# Designing a nanobody against ClpS

How does a flexible loop grip a surface that is only partly greasy? The site considered here, on the Clp protease adaptor ClpS from a Lentimicrobiaceae bacterium, mixes hydrophobic side chains with polar groups and exposed backbone. A binder has to cover the former while replacing the hydrogen bonds that the latter make with water.

Every structure and binding effect below is a computed prediction; none of these binders has been made or tested.

Target sequence: MGTKEKTSVTPEVVEKEADLKNLILYNDDYNTFDFIIDSLVEVCGHDHNQAENCAIIAHHKGKCHIKKGNMDVIRPIYVEMTNRQITVEIV

Starting nanobody: QVQLVESGGGLVQAGGSLRLSCAASGRTDIIKAMGWFRQAPGKEREFVAAIKSSDGSTYYADSVKGRFTISRDNAKNTVYLQMNSLKPEDTAVYYCAALNNPRFTRSEYNYAYWGQGTQVTVSS

Here is the predicted structure of the unmutated complex.
């Protein structure tokens, strides 16, 4: 009889960890820093310092991680950012 | 902001052909690519084909290359999927999807708008 029921990882817990997605912001040539920062605050829930740092990192390194979560959290953010013509990717 | 409506699904014998249509409406100016995904019972949704709005470049899954052709009528904001030499393995619900991101991708997660799907059934 192996393990007790209460010591095993449930499928739901394992699936939630495996289902976490990452939202990546990419540098673009036509959105202003202010517009990107405002959008990170308004849509992704960043505070202003976090948003400013991400915009700077995307500018200098080409991309920046901006949010991690399950798809229910990530997808609405992805849709709104892309509607604003901000280049993001779900990984 | 974008609505997609598929049509053209149905029942067809193996070796036959169908043409699917997907009409886009709403904010079609933000669409960078349109394409097709499919989902067979008990399987993950998979990429089938896409066409980019900017230059008309086409992309196909290996499983359909040479048998399926995607095309676009820009005046009608409509894409078509011509499916030839159909196999029972092509049986699935076919979904039209739109990408409003300048980075092209085959990943379903990055397609922002989806139709409700149309059933294609290929009998042996």
């Amino acid at each position: 009889m192996g393990t007790k029921e209460k010591t095993s990882v449930t499928p739901e817990v394992v699936e939630k960890e495996a289902d976490l997605k990452n939202l990546i912001l990419y540098n673009d040539d036509y959105n202003t820093f202010d517009f990107i920062i405002d959008s990170l605050v308004e849509v992704c829930g960043h505070d202003h310092n976090q948003a400013e740092n991400c915009a700077i990192i995307a500018h200098h390194k080409g991309k920046c991680h901006i949010k991690k979560g399950n798809m229910d959290v990530i997808r609405p953010i992805y849709v709104e950012m892309t509607n604003r013509q901000i280049t993001v990717e779900i990984v | 902001q974008v609505q997609l409506v598929e049509s053209g699904g149905g029942l067809v014998q193996a070796g036959g052909s169908l043409r699917l249509s997907c009409a886009a409406s709403g904010r079609t100016d933000i669409i960078k690519a349109m394409g097709w995904f499919r989902q067979a019972p008990g399987k993950e949704r998979e990429f089938v084909a896409a066409i980019k709005s900017s230059d008309g470049s086409t992309y196909y899954a290996d499983s359909v290359k040479g048998r399926f052709t995607i095309s676009r009528d820009n005046a009608k904001n409509t894409v078509y999927l011509q499916m030839n030499s159909l196999k029972p393995e092509d049986t699935a619900v076919y979904y039209c999807a739109a990408l409003n991101n300048p980075r092209f991708t085959r990943s379903e997660y990055n397609y922002a708008y989806w139709g409700q799907g149309t059933q294609v059934t290929v009998s042996s």

Numbering runs sequentially along each chain and follows no antibody scheme. The target offers a helix carrying Met71, Arg75, Tyr78, Val79, Thr82 and Asn83, a loop from Gln85 to Thr87, and a strand from Val88 to Ile90. The nanobody initially meets them through CDR3. Each variant is compared with the baseline, the best design so far.

## CDR3 along the helix and strand

The predicted outcome of N110Y for engagement of the target is a large loss. The binder's Asn110 packs on the target's Tyr78 and Ile90, hydrogen-bonding through its own backbone to Tyr78 and also to the backbone of Ile90. With tyrosine, no reliable bound arrangement emerges, which suggests that a ring suits this junction poorly.

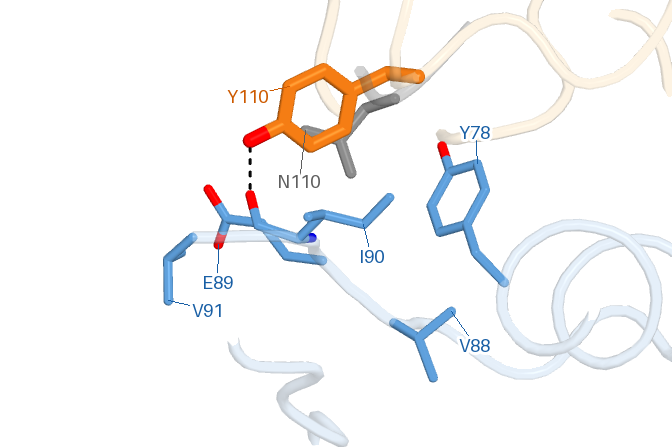
N110Y near target Tyr78 and Val88 to Val91, with the old side chain gray, the new one orange and target residues blue. Only one of the repeated predictions is pictured each time, with dashes for its possible hydrogen bonds; a bond that most other predictions lack is treated as absent in the text.

Carrying N100V, the binder is expected to attach far less firmly. Its Asn100 hydrogen-bonds to the target's Thr82 and Asn83 and packs on Thr82. Valine is similar in size but has no polar side-chain atoms, and the variant cannot be placed with confidence. The amide probably matters.

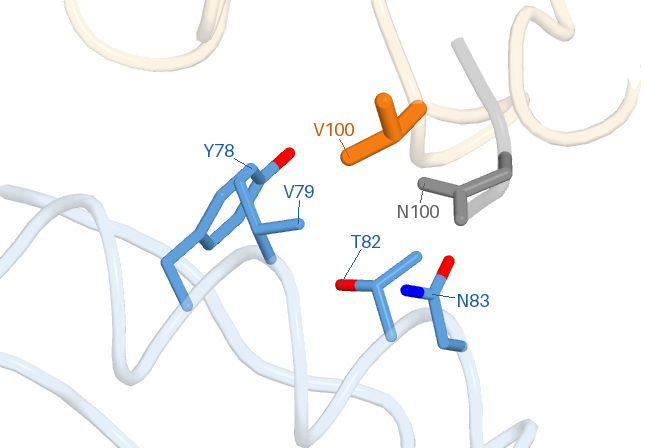
N100V near target Tyr78, Val79, Thr82 and Asn83.

N100H seems to hurt predicted binding too, though less severely. Histidine can donate and accept hydrogen bonds, yet its placement on the target is also uncertain. Serving the target's Thr82 and Asn83 together may take asparagine's geometry as well as its polarity.

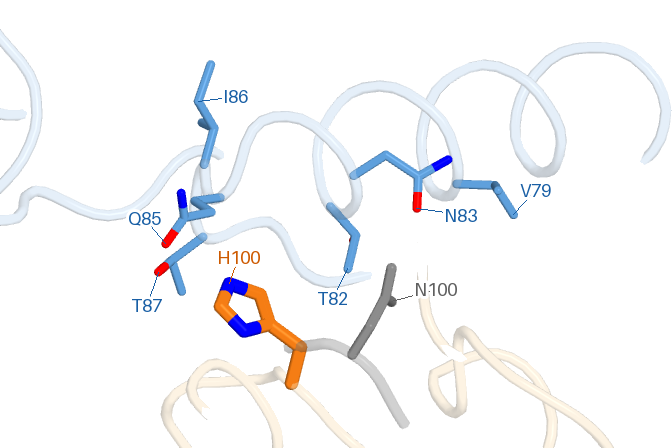
N100H near target Thr82, Asn83 and Gln85.

For Y111T, the computed outcome is a loss. The binder's Tyr111 hydrogen-bonds to the target's Arg75 through its backbone, which threonine could also do, but the modelled complex becomes unreliable. The contacts do not explain this; the ring may help shape CDR3.

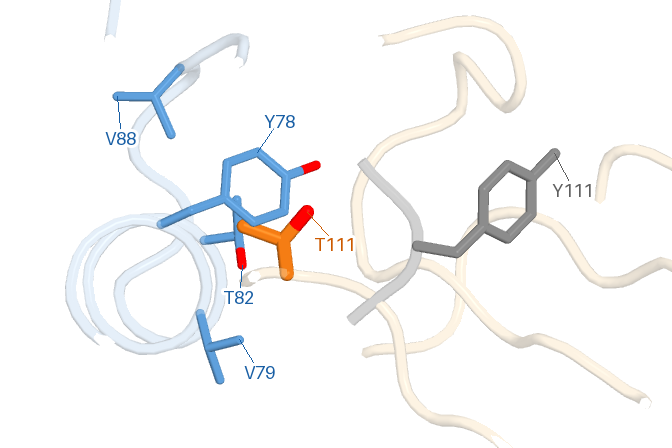
Y111T laid onto the earlier design's pose, near target Tyr78, Val79, Thr82 and Val88.

## The patch around the target's Ile90

With Y109L, the binder is predicted to attach more firmly. Its Tyr109 packs on the target's Lys21, Met71 and Ile90, with a backbone hydrogen bond to Arg75. Leucine gives up Lys21 and keeps the rest. A smaller aliphatic side chain plausibly fits the methionine and isoleucine better, and Y109L joins the baseline.

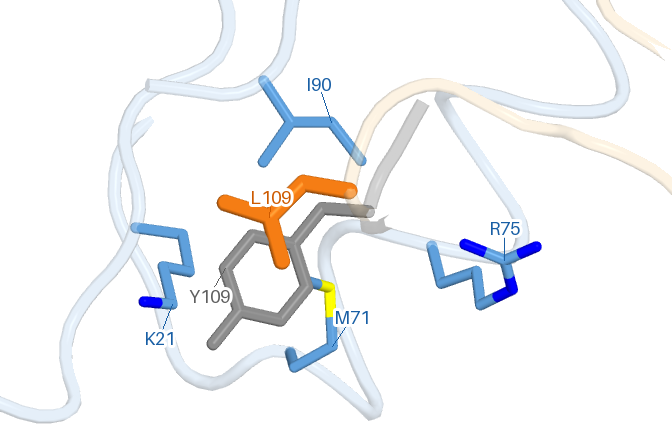
Y109L near target Lys21, Met71, Arg75 and Ile90.

N110F appears to hurt modelled binding badly. In this baseline the binder's Asn110 retains its earlier contacts and also packs on the target's Glu89. Phenylalanine, like tyrosine, leaves no trustworthy pose, so tyrosine's hydroxyl is unlikely to have been the problem.

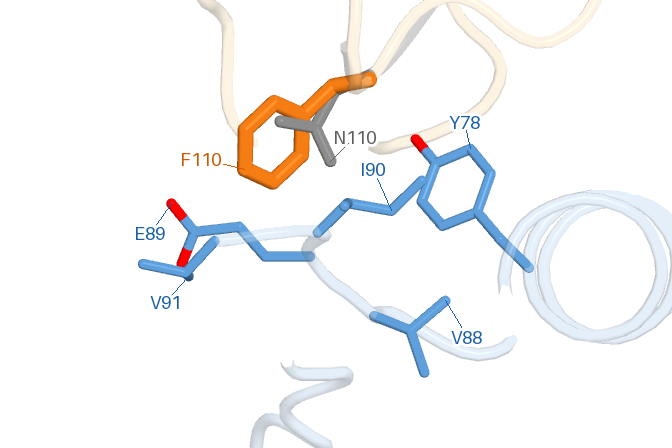
N110F laid onto the earlier design's pose, near target Tyr78, Glu89 and Ile90.

The predicted outcome of N110Q is an improvement. Glutamine keeps the hydrogen bonds to the target's Tyr78 and Ile90 backbone, and the packing on Glu89 and Ile90. Packing on Tyr78 disappears, as do the contacts of binder Phe104 with target Glu89 and of binder Leu109 with target Met71. These losses cannot account for a gain, but the longer amide may reach the strand more comfortably. N110Q is carried forward.

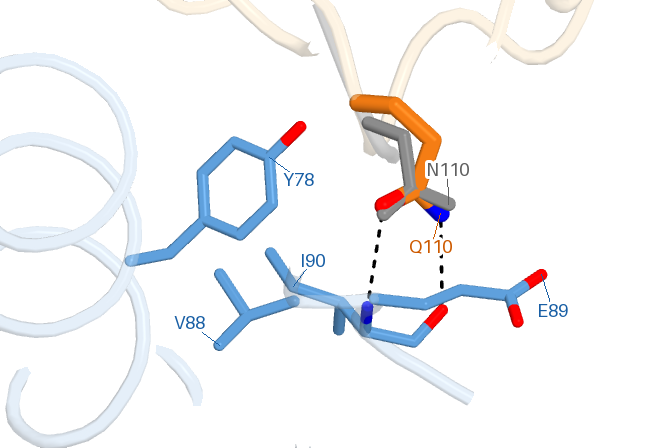
N110Q near target Tyr78, Val88, Glu89 and Ile90.

## The loop from Gln85 to Thr87

Carrying K32N, the binder is expected to hold the target more firmly. At this CDR1 position, both lysine and asparagine hydrogen-bond to the target's Gln85. The difference lies nearby: the backbone of binder Asn100 now bonds to Gln85 too, and binder Pro102 packs on the target's Gln85 and Ile86. The shorter side chain may let CDR3 settle closer. The baseline now holds Y109L/N110Q/K32N.

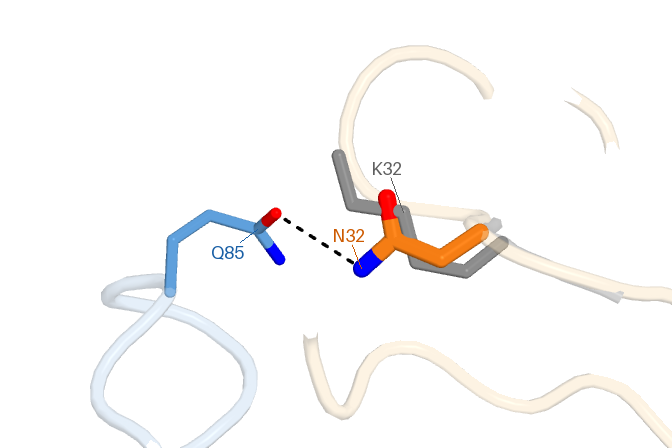
K32N beside target Gln85.

P102I looks very harmful to predicted binding. Where the binder's proline packs on the target's Gln85 and Ile86, isoleucine only grazes Thr87. Binder Asn32 and Asn100 lose their bonds to Gln85, and binder Asn101 no longer packs on the target's Thr82. Proline restricts the backbone, so it probably holds its neighbours in position.

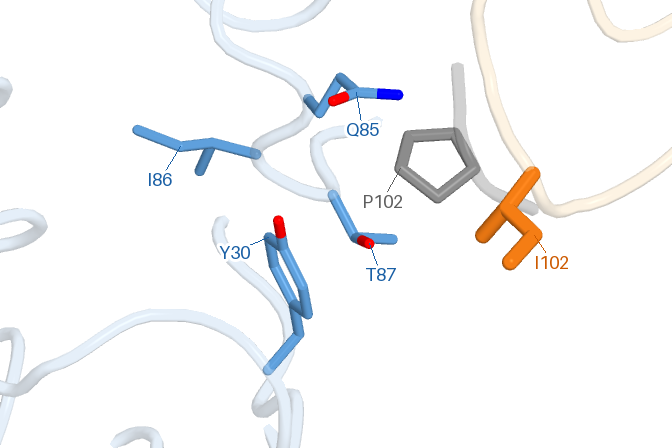
P102I near target Tyr30, Gln85, Ile86 and Thr87.

For R103D, the computed outcome is a large loss. The binder's Arg103 hydrogen-bonds to the target's Tyr26 and packs on Tyr26 and Thr87, whereas aspartate makes no lasting contact. Binder Asn32 and Asn100 release the target's Gln85, and Asn100 also releases Asn83. New contacts from binder Arg27, Ile30 and Tyr113 do not compensate. Aspartate is probably too short, and the target's nearby Glu89 may repel it.

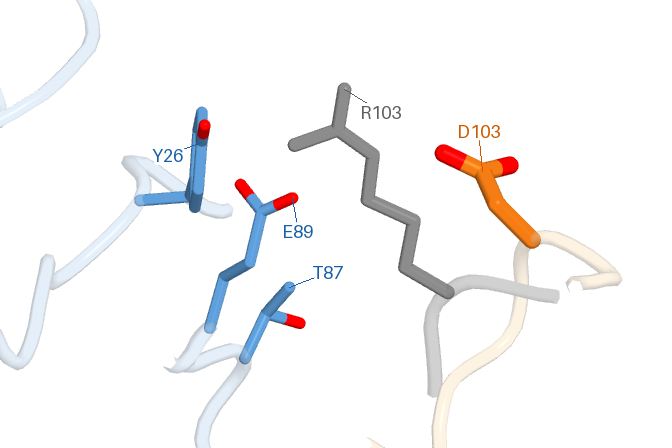
R103D near target Tyr26, Thr87 and Glu89.

## The polar edges of the site

With Y113R, the binder is predicted to attach less firmly. Its Tyr113 hydrogen-bonds to the target's Asn83, but arginine finds no stable partner. Binder Asn100 also loses its bond to target Thr82, and binder Ala112 comes away from target Val79. A rigid ring may brace this region better than a flexible chain does.

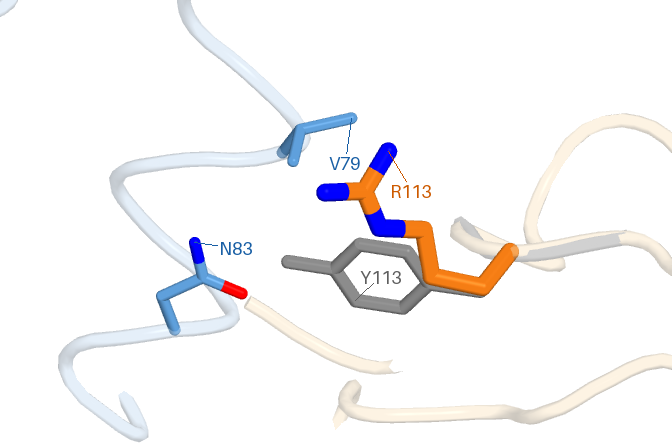
Y113R near target Val79 and Asn83.

R103K seems about neutral for predicted binding, and the baseline keeps arginine. Lysine still packs on the target's Thr87 but loses both interactions with Tyr26. Set beside the aspartate variant, this suggests that length or positive charge matters more than the bond to Tyr26.

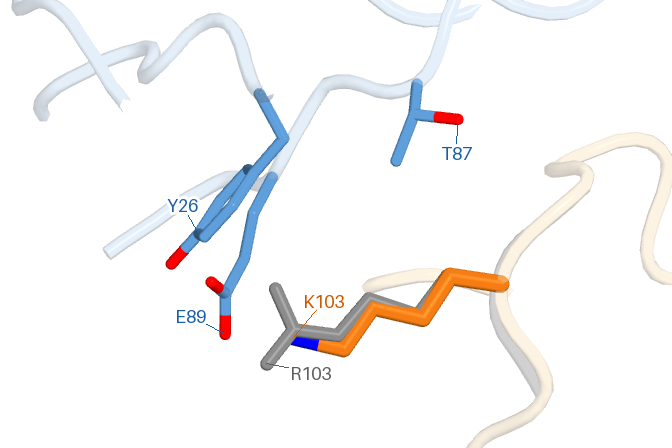
R103K near target Tyr26, Thr87 and Glu89.

The modelled outcome of N32Q is a loss. Glutamine preserves the hydrogen bond to the target's Gln85, and binder Tyr113 gains packing on target Val79, but binder Pro102 leaves target Ile86. Lysine, asparagine and glutamine all bond to Gln85, and the shortest fares best. Spacing is the likely reason.

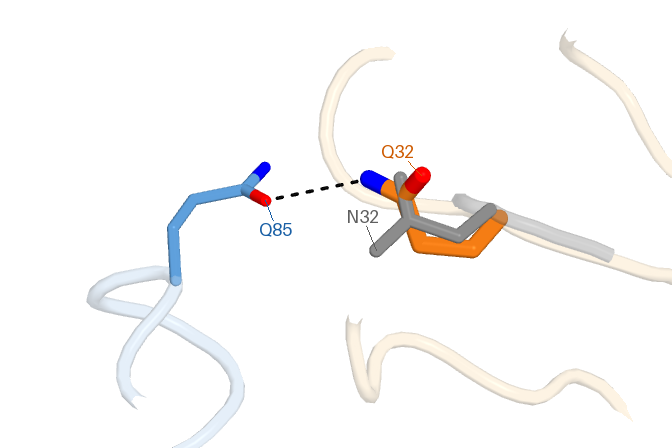
N32Q beside target Gln85.

Carrying P102N, the binder is expected to attach less firmly. Asparagine trades proline's packing on the target's Gln85 and Ile86 for packing and a hydrogen bond at Thr87. Binder Gln1, Arg27 and Ile30 pick up contacts, but binder Asn32 and Asn100 again lose Gln85, and Asn100 loses the bond to target Thr82. A polar and a hydrophobic replacement thus disturb the same network, supporting a structural role for proline.

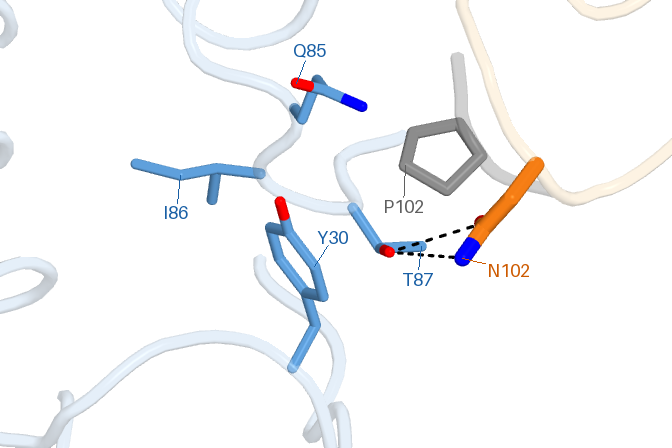
P102N near target Tyr30, Gln85, Ile86 and Thr87.

## The helix face and its neighbouring strand

Y111R appears to hurt predicted binding severely. The binder's Tyr111 has its backbone bond to the target's Arg75, while the arginine variant has no dependable pose. Repulsion from Arg75 could contribute, but neutral threonine also loses ground, so the missing ring is the more general candidate.

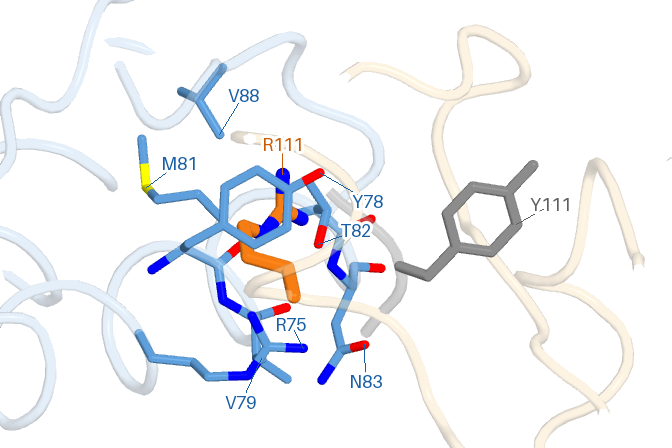
Y111R laid onto the earlier design's pose, near target Arg75, Tyr78, Val79 and Thr82.

The computed outcome of Y113N is a large loss. Asparagine does not take over tyrosine's bond to the target's Asn83 or form another steady contact. Binder Asn32 and Pro102 lose target Gln85, and binder Asn100 loses its bond to target Thr82. Since long arginine also falls short, the position seems to need tyrosine's shape along with its reach.

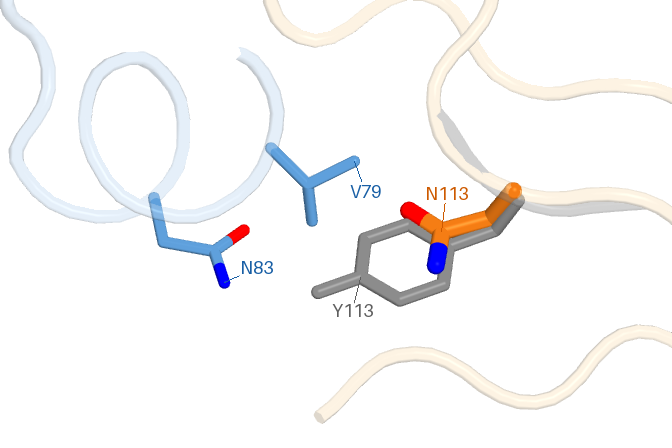
Y113N near target Val79 and Asn83.

With A112D, the binder is predicted to attach far less firmly. Its Ala112 packs on the target's Val79, and with aspartate the complex can no longer be modelled confidently. Pressing a larger, charged group against valine would likely cost hydration with little in return, even with the target's Arg75 nearby.

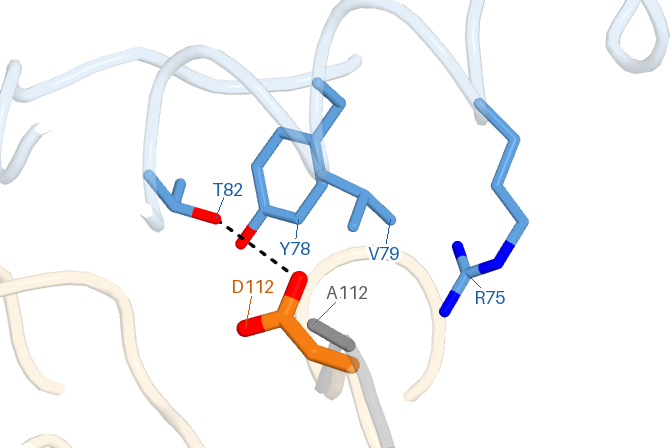
A112D near target Arg75, Tyr78, Val79 and Thr82.

Q110Y seems to hurt modelled binding greatly. Here tyrosine does find a pose, preserving glutamine's hydrogen bonds to the target's Tyr78 and Ile90 backbone and its packing on Glu89. It even adds packing on Tyr78 and Ile90. The contacts leave the loss unexplained, but it agrees with the earlier aromatic variants at this position.

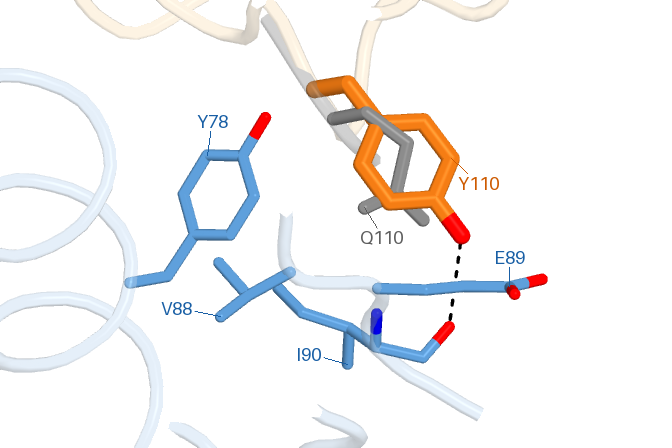
Q110Y near target Tyr78, Val88, Glu89 and Ile90.

The predicted outcome of L99D is a large loss. The binder's Leu99 only brushes the target's Tyr78, yet aspartate leaves the binding mode uncertain. So light a contact hardly explains this, and leucine may instead support the base of CDR3.

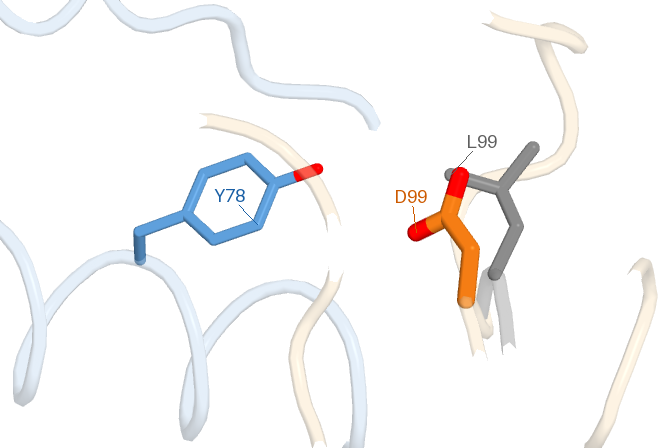
L99D beside target Tyr78.

## What this target asks of a binder

The best design carries K32N/Y109L/N110Q. It has a confidently modelled interface and is predicted to bind far better than the starting nanobody.

Its sequence: QVQLVESGGGLVQAGGSLRLSCAASGRTDIINAMGWFRQAPGKEREFVAAIKSSDGSTYYADSVKGRFTISRDNAKNTVYLQMNSLKPEDTAVYYCAALNNPRFTRSELQYAYWGQGTQVTVSS

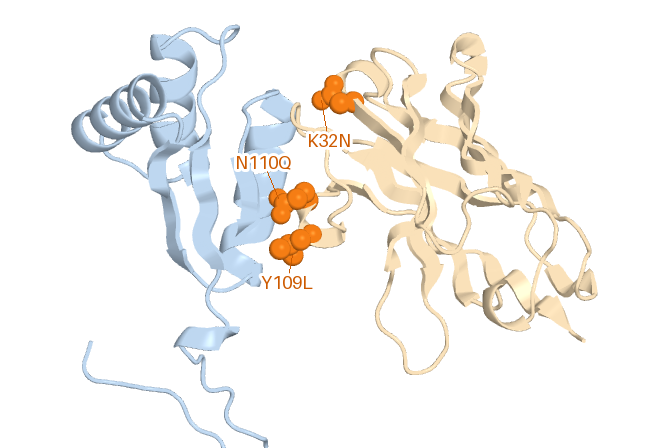
The whole final complex, with the target pale blue, the binder pale orange and the side chains that differ from the start as orange spheres.

Along the target's helix, the predictions favor asparagine at binder position 100 for Thr82 and Asn83, alanine at 112 against Val79, and tyrosine at 113 for Asn83. They also favor keeping the binder's Leu99 and Tyr111, possibly for loop support. Binder Asn101 bridges the target's Tyr78 and Val88 backbone, though no variant probes it.

Toward the strand, they favor leucine at binder position 109 for the target's Met71 and Ile90, and an amide at 110, preferably glutamine. At the target's loop, they favor a short asparagine at binder position 32 for Gln85, proline at 102 for Gln85 and Ile86, and arginine or lysine at 103 over Thr87.

The predictions disfavor aromatic rings at binder position 110, aspartate at 99, 103 or 112, and every replacement tried at 100, 102, 111 and 113. Across the site, they favor side chains that let their neighbours stay in place, even over those that add contacts of their own.